# Side-chain changes in a minibinder against a BadM/Rrf2 regulator

The target was a bacterial BadM/Rrf2 family transcriptional regulator.

Target sequence: MRLSLFSDYSLRVLMFAALKGESFSLSEVAEAYAISRHHLVKVVNYLAKLGYLETRRGRGGGIALGMPAEDIRIGMVVRRTEDTPFIVECFDKQHNTCPINGSCRLKGALAQAVNAFYETLDCHTLRDLVAGSAGADMRVTLLSQ

Starting binder: PDFESDDEFFERLRELMKDGDYDEALELVKEEVDEDQGIEQYLNILNNDYDGEFDELIEYHRQ

Predicted complex (target, then binder):
């Protein structure tokens, strides 16, 4: 199983925003992670549309966290940033060509696994990820550049 | 998409604007975001790094 690049970058930008604690530029987060600005502008735009980030124009503007970090559940972020949850064809009812779809026990087992994945992530908030000594270490790594 | 670096994509976008090809510039941005509310915000995010360079394209889009 693999998260999309979009979801991976979304989580990275949110952690950066939470650690920064104030507004930052697209270039700052791009340089901190060595990720192209081209890929990150789409991520920031989408996260701002969802309310996870906010953006402002002009001098002193930039990107900032758009809601409290303790209100951001990691499983929900991943659900909203994954374009399709279909790890196998049979989850996509519109495009499923499997002849045993109606009675497939494997489909049921995979559905349980996907649910457990998201439930596990929803035990964590963005605040949880950046708290404590781990957060202090990440802050030094990402923000002293 | 197929652009290998930041400079390649944003250079193409700026070239279109310099030539006055604002419809083509907007089509390039539309490949990245939803046309409605996403385009202006996308360009505003870039403006913070590019010193307001995309303001004219925003105004064109609003028309």
């Amino acid at each position: 199983m693999r998260l999309s690049l979009f979801s991976d970058y979304s989580l990275r930008v949110l952690m950066f925003a939470a650690l920064k604690g104030e507004s930052f530029s697209l270039s700052e987060v791009a340089e901190a992670y060595a990720i192209s600005r081209h890929h990150l502008v789409k991520v920031v735009n989408y996260l701002a549309k969802l309310g996870y980030l906010e953006t402002r124009r002009g001098r002193g503007g930039g990107i900032a966290l758009g809601m409290p970090a303790e209100d951001i559940r990691i499983g929900m972020v991943v659900r909203r940033t994954e374009d399709t949850p279909f790890i196998v064809e049979c989850f996509d009812k519109q495009h499923n060509t499997c002849p045993i779809n109606g009675s497939c026990r494997l489909k049921g087992a995979l559905a349980q696994a996907v649910n457990a994945f998201y439930e596990t992530l929803d035990c964590h908030t963005l605040r949880d990820l950046v708290a404590g000594s781990a957060g202090a270490d990440m802050r030094v790594t990402l923000l002293s550049q | 998409p197929d652009f290998e670096s930041d400079d390649e994509f944003f250079e193409r976008l700026r070239e279109l604007m310099k030539d006055g090809d604002y419809d083509e510039a907007l089509e390039l941005v539309k490949e990245e975001v939803d046309e409605d509310q996403g385009i202006e915000q996308y360009l505003n995010i870039l403006n913070n790094d590019y010193d307001g360079e995309f303001d004219e394209l925003i105004e064109y889009h609003r028309q």

All structures and effects on binding were computed, not measured.

## 1. N44E

Asn44, in the binder's third helix, lay against target Arg57 and hydrogen-bonded to it. Following N44E, the binder was predicted to bind about as tightly as the starting design, which remained the reference. Glu44 still touched Arg57 but lost the hydrogen bond, and its negative charge yielded no salt bridge.

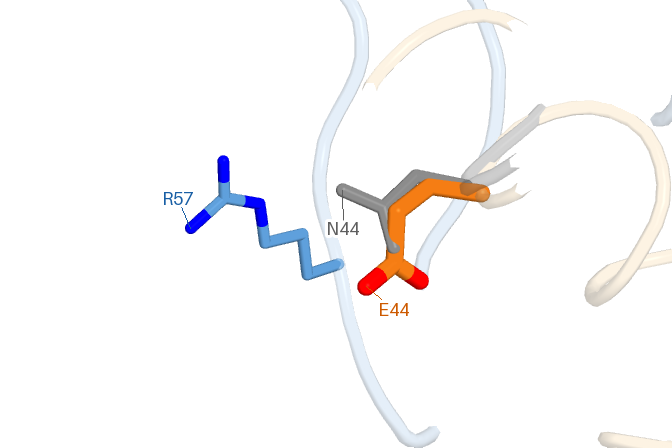
N44E beside target Arg57, with the old side chain gray, the new one orange and target residues blue. Here and below, any dashes link polar atoms that lie close in one sampled model; the text goes by what most predictions agree on, which may be fewer bonds.

## 2. F3R

Phe3, in the binder's N-terminal loop, had no lasting contact with the target. With F3R included, the binder was expected to track the reference closely. Arg3 made no stable contact either. Elsewhere, binder Glu40 gained a salt bridge to target Arg57, while binder Asn48 lost its hydrogen bond to the backbone of target Arg56.

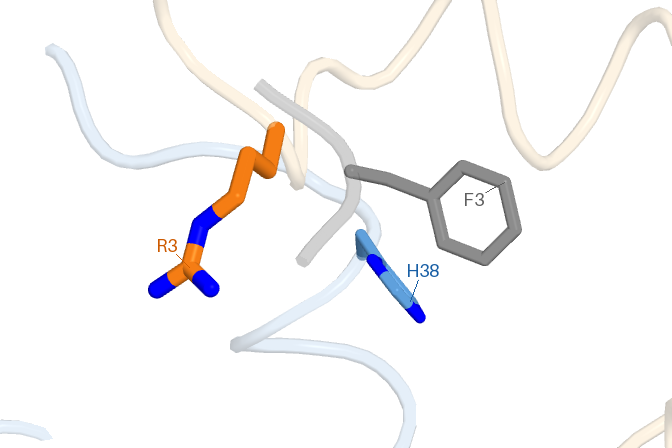
F3R, shown with target His38.

## 3. Q41R

Gln41, in the binder's third helix, hydrogen-bonded to the side chain and backbone of target Asn45. In the modelled complex, Q41R bound far more favorably and became the reference.

Arg41 kept those bonds and also rested against target Asn45, Ala48 and Lys49. Its longer side chain probably covered more of the target helix while still donating hydrogen bonds. That apparently outweighed the hydrogen bonds lost from binder Tyr42 and Asn48.

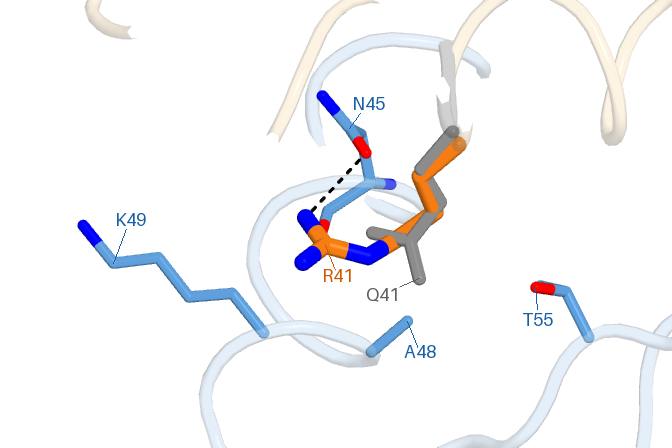
Q41R among target Asn45, Ala48, Lys49 and Thr55.

## 4. D49E

Asp49, further along the same binder helix, touched target Leu26 and Ser27, hydrogen-bonded to the Ser27 side chain and backbone, and formed a salt bridge with target Arg37. D49E was predicted to be affinity-enhancing and was carried forward.

Glu49 kept these interactions and added a hydrogen bond to the Leu26 backbone, probably because the extra methylene let its carboxylate reach further. Binder Tyr42 and Asn47 gained contact with target Asn45 and Arg57, respectively, although binder Ile45 lost touch with Leu26.

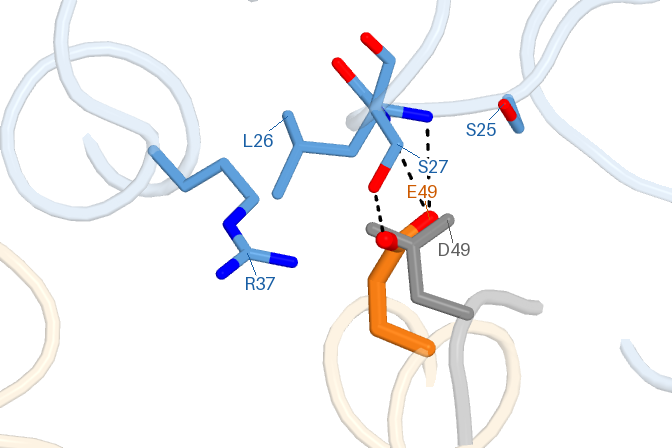
D49E with target Ser25, Leu26, Ser27 and Arg37.

## 5. E27A

Glu27, in the binder's second helix, lay outside the interface. In the E27A variant, predicted binding was preserved, and the reference stood. Ala27 did not engage the target either, which likely explains why the charge was dispensable.

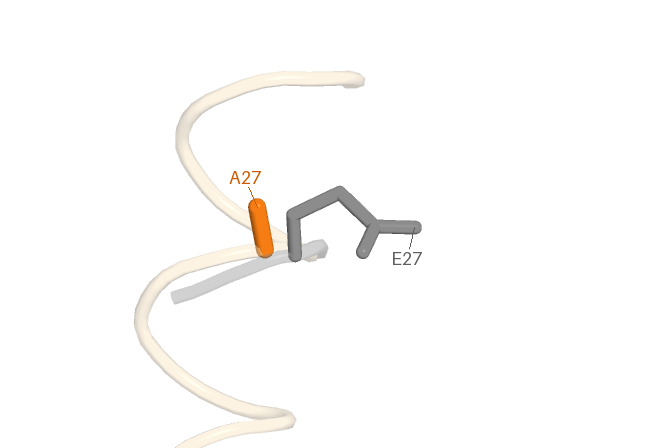
E27A, with no target residue near enough to draw.

## 6. Y42M/N44R/N47W

These changes all fell in the binder's third helix. Tyr42 had touched target Val41 and Asn45, bonding to the latter through its own backbone, while Asn44 and Asn47 had met target Arg57. The model estimated that Y42M/N44R/N47W greatly diminished binding, so it was dropped.

Met42 kept the packing but not the hydrogen bond. Arg44 lay along target Thr55, Arg56 and Arg57, bonding to Thr55, and Trp47 met target Gly58. Binder Gly38 and Asn48 lost hydrogen bonds, and binder Ile45 lost contact with target Val41. Added bulk and positive charge near Arg57 may have unsettled the helix, but no single change could be blamed.

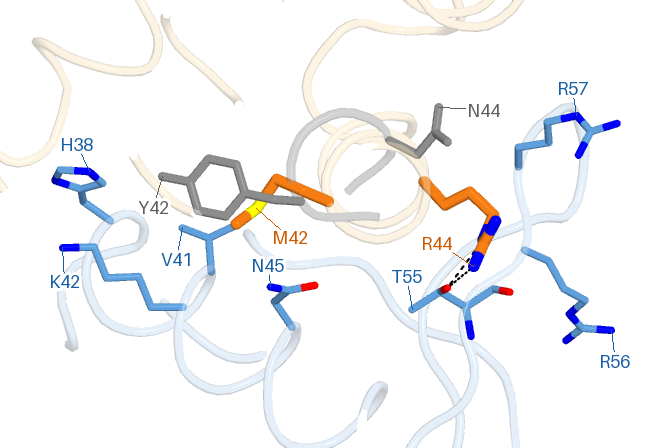
Y42M and N44R with target His38, Val41, Lys42, Asn45, Thr55, Arg56 and Arg57.

## 7. F3N

Binder Phe3 still had no regular partner on the target. Following F3N, the binder was predicted to hold on about as tightly as the reference, which was retained. The small, polar Asn3 found no partner either.

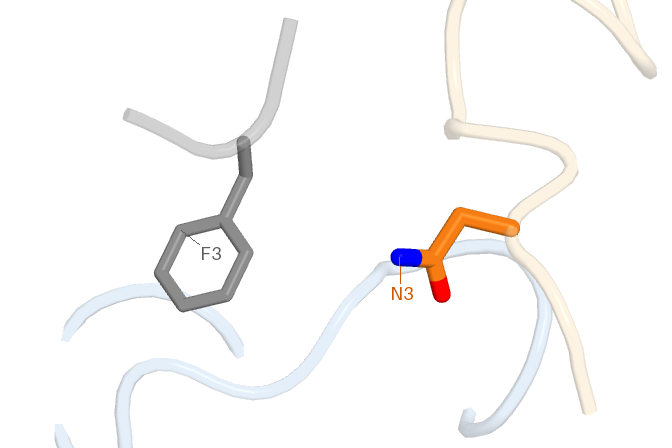
F3N, with the old binder laid onto the new pose and no target residue close enough to draw.

## 8. R41Y

Binder Arg41 hydrogen-bonded to target Asn45 and lay across Ala48 and Lys49. With R41Y included, the binder was expected to underperform the reference by a wide margin. The variant could not be placed reliably, so its contacts were unknown. A rigid ring probably could not reproduce arginine's flexible reach and hydrogen bonding.

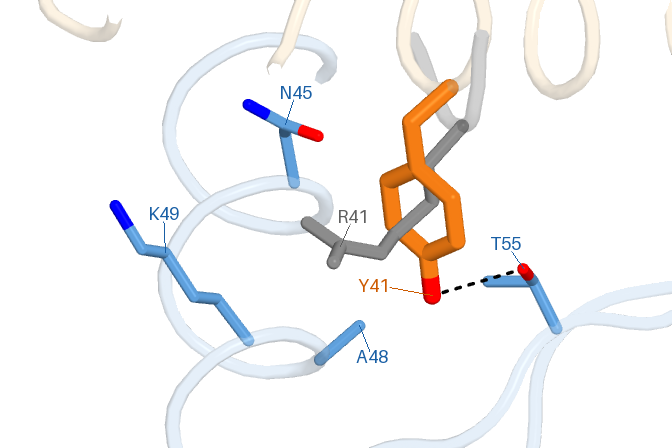
R41Y with target Asn45, Ala48, Lys49 and Thr55.

## 9. D34G

Asp34, in the loop before the binder's third helix, formed a salt bridge with target Lys49. In the computed complex, D34G bound about as favorably as the reference and was not kept. Gly34 lost the bridge, while binder Asn48 gained contact with target Arg57. The ion pair may have been worth little, as is common for those exposed to water.

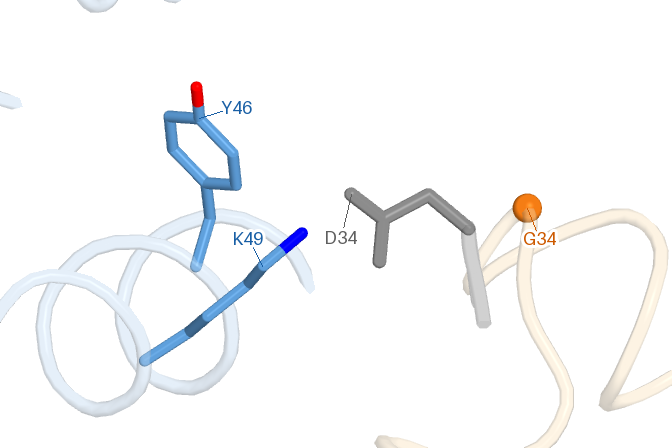
D34G near target Tyr46 and Lys49.

## 10. E49W

Binder Glu49 hydrogen-bonded to target Leu26 and Ser27 and paired with target Arg37. E49W was predicted to be strongly affinity-lowering. Trp49 leaned on Leu26 and Arg37 but made none of the polar interactions, and binder Asn44 lost its hydrogen bond to target Arg57. Aromatic bulk seemed a poor substitute for a carboxylate in a site lined with hydrogen-bond donors.

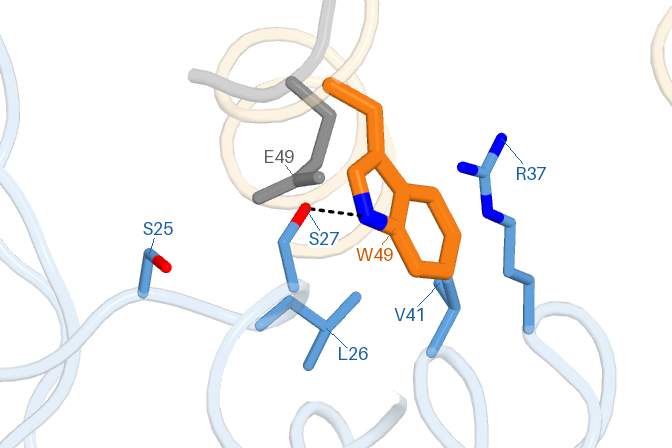
E49W with target Ser25, Leu26, Ser27, Arg37 and Val41.

## 11. E8A/K18R/Y50F

Glu8 and Lys18, in the binder's first helix, had no persistent target contacts, and Tyr50 in its third helix only grazed target Arg37. In the E8A/K18R/Y50F variant, predicted binding was enhanced, and all three changes joined the reference.

Ala8 and Arg18 stayed off the interface and Phe50 still just brushed Arg37, so the contacts did not explain the gain. Alanine might have steadied the first helix, but none of the changes was tested alone.

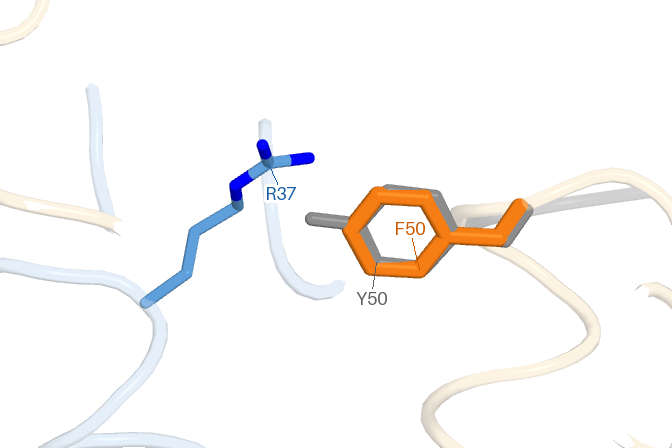
Y50F beside target Arg37.

## 12. F3Y

This change added a hydroxyl to binder Phe3, which remained unengaged. The model estimated that F3Y left binding essentially unchanged, and the reference stood. Like arginine and asparagine before it, tyrosine formed no lasting contact, suggesting that this position mattered little.

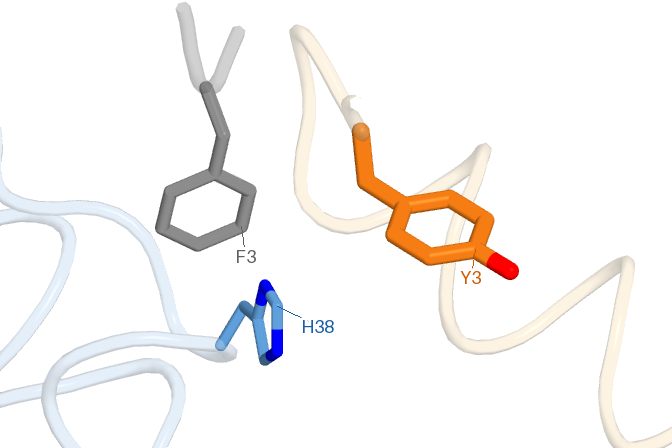
F3Y with target His38, the old binder laid onto the new pose.

## 13. D55S

Asp55, in the binder's fourth helix, formed a salt bridge with target Arg57. Following D55S, the binder was predicted to bind about as tightly as the reference, so Asp55 stayed.

Ser55 lost the bridge, binder Asn47 left Arg57, and the like-charged binder Arg62 came near it. Meanwhile, binder Glu49 and Phe50 settled against target Arg37, possibly offsetting those losses.

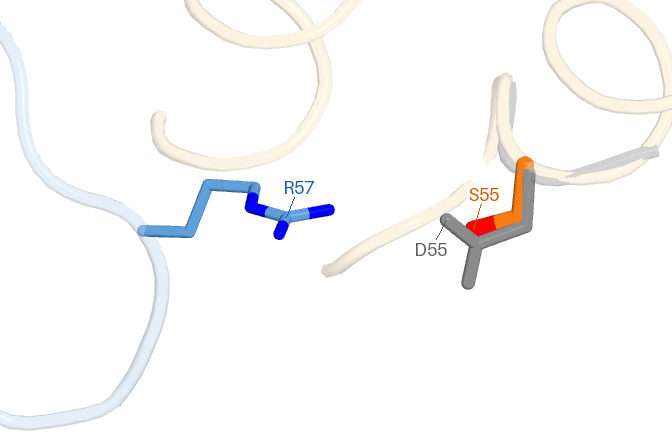
D55S near target Arg57.

## 14. R41W

Binder Arg41 still spanned target Asn45, Ala48 and Lys49. With R41W included, the binder was expected to fall far short of the reference. As with tyrosine, no trustworthy binding geometry emerged. Size alone therefore seemed unlikely to explain arginine's advantage, which probably also depended on its slender shape and polar tip.

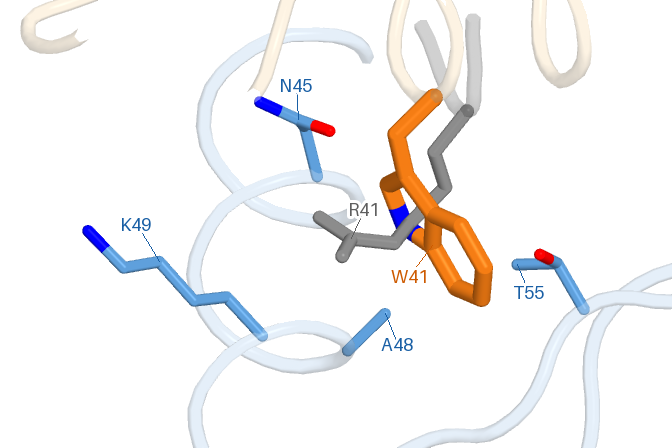
R41W with target Asn45, Ala48, Lys49 and Thr55.

## 15. E49D

This change restored the original aspartate at binder position 49, where glutamate reached the backbones of target Leu26 and Ser27. In the modelled complex, E49D bound less favorably than the reference. Asp49 kept the Ser27 bonds and the salt bridge to target Arg37 but missed the Leu26 backbone. Since the charge was unchanged, this again pointed to reach.

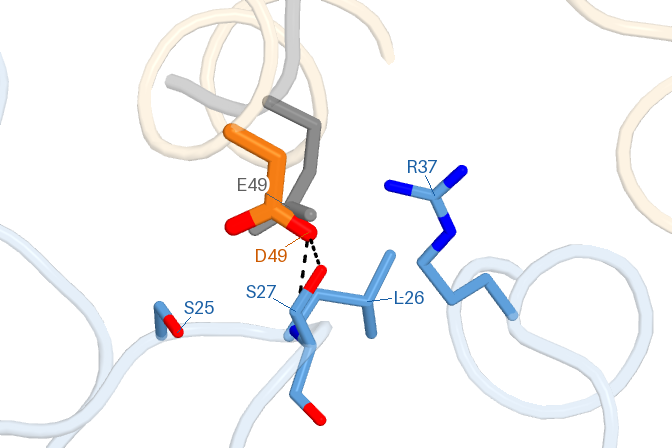
E49D with target Ser25, Leu26, Ser27 and Arg37.

## 16. E49Q

Here a neutral amide of similar length replaced the binder's Glu49 carboxylate, which linked target Leu26, Ser27 and Arg37. E49Q was predicted to be affinity-lowering. Gln49 still bonded to Ser27 but lost the Arg37 salt bridge and the Leu26 backbone bond. Length without charge was apparently not enough.

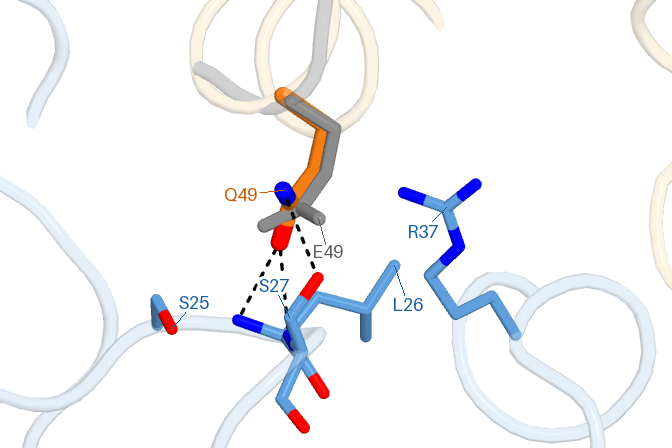
E49Q with target Ser25, Leu26, Ser27 and Arg37.

## 17. F10Q

Phe10, in the binder's first helix, nestled against target Arg37, His38 and Val41. In the F10Q variant, predicted binding was sharply diminished. Gln10 only skimmed His38, and binder Glu32 lost its hydrogen bond to that histidine. The ring had probably supplied a broad nonpolar surface that a flexible amide could not replace.

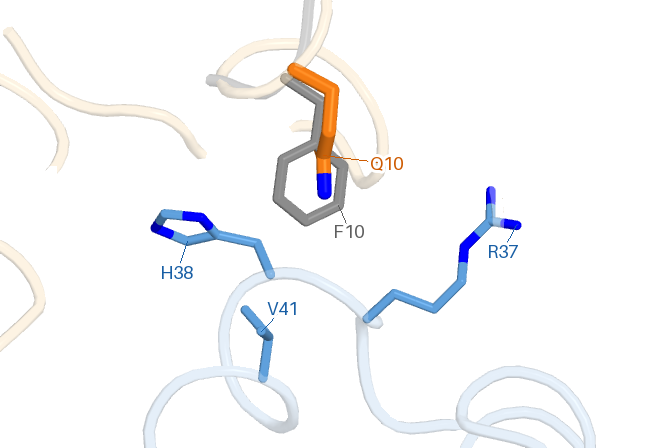
F10Q with target Arg37, His38 and Val41.

## 18. E49G

This change removed the side chain through which binder Glu49 held target Leu26, Ser27 and Arg37. The model estimated that E49G diminished binding relative to the reference.

The binder shifted, and the Gly49 backbone hydrogen-bonded to Ser27 and Arg37, while binder Asn44 and Asn47 lost interactions with target Arg57. The backbone bonds and lack of bulk may explain why glycine cost less than tryptophan had.

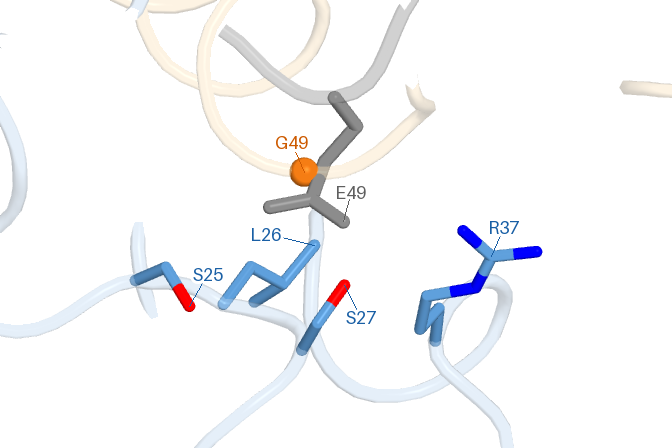
E49G with target Ser25, Leu26, Ser27 and Arg37.

## What the predictions favored

The best design carried E8A/K18R/Q41R/D49E/Y50F and was predicted to bind far better than the starting binder, with a confidently modelled interface.

Final sequence: PDFESDDAFFERLRELMRDGDYDEALELVKEEVDEDQGIERYLNILNNEFDGEFDELIEYHRQ

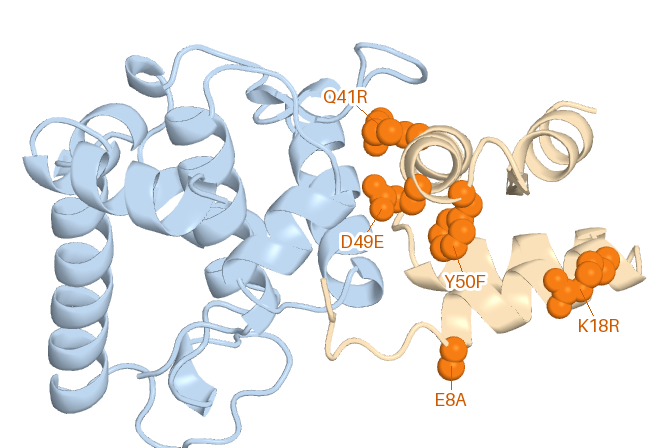
The whole final complex, with the target pale blue, the binder pale orange and side chains that differ from the start as orange spheres.

The binder's third helix carried most of the interface. The predictions favored arginine at position 41, long and flexible enough to bond to target Asn45 while covering Ala48 and Lys49. At binder position 49 they favored glutamate, with both the reach for the target's Leu26 and Ser27 backbone and the charge for its Arg37. In the first helix, they favored keeping aromatic Phe10 against target Arg37, His38 and Val41. Binder Tyr42, Ile45 and Leu46 also surrounded target Val41, though none was changed alone.

Binder positions 3 and 27 tolerated the changes tried, and the salt bridges from Asp34 and Asp55 were individually dispensable. E8A/K18R/Y50F was supported only as a set. The predictions argued against tyrosine or tryptophan at binder position 41, shorter, neutral or bulky residues at 49, glutamine at 10, and the Y42M/N44R/N47W combination.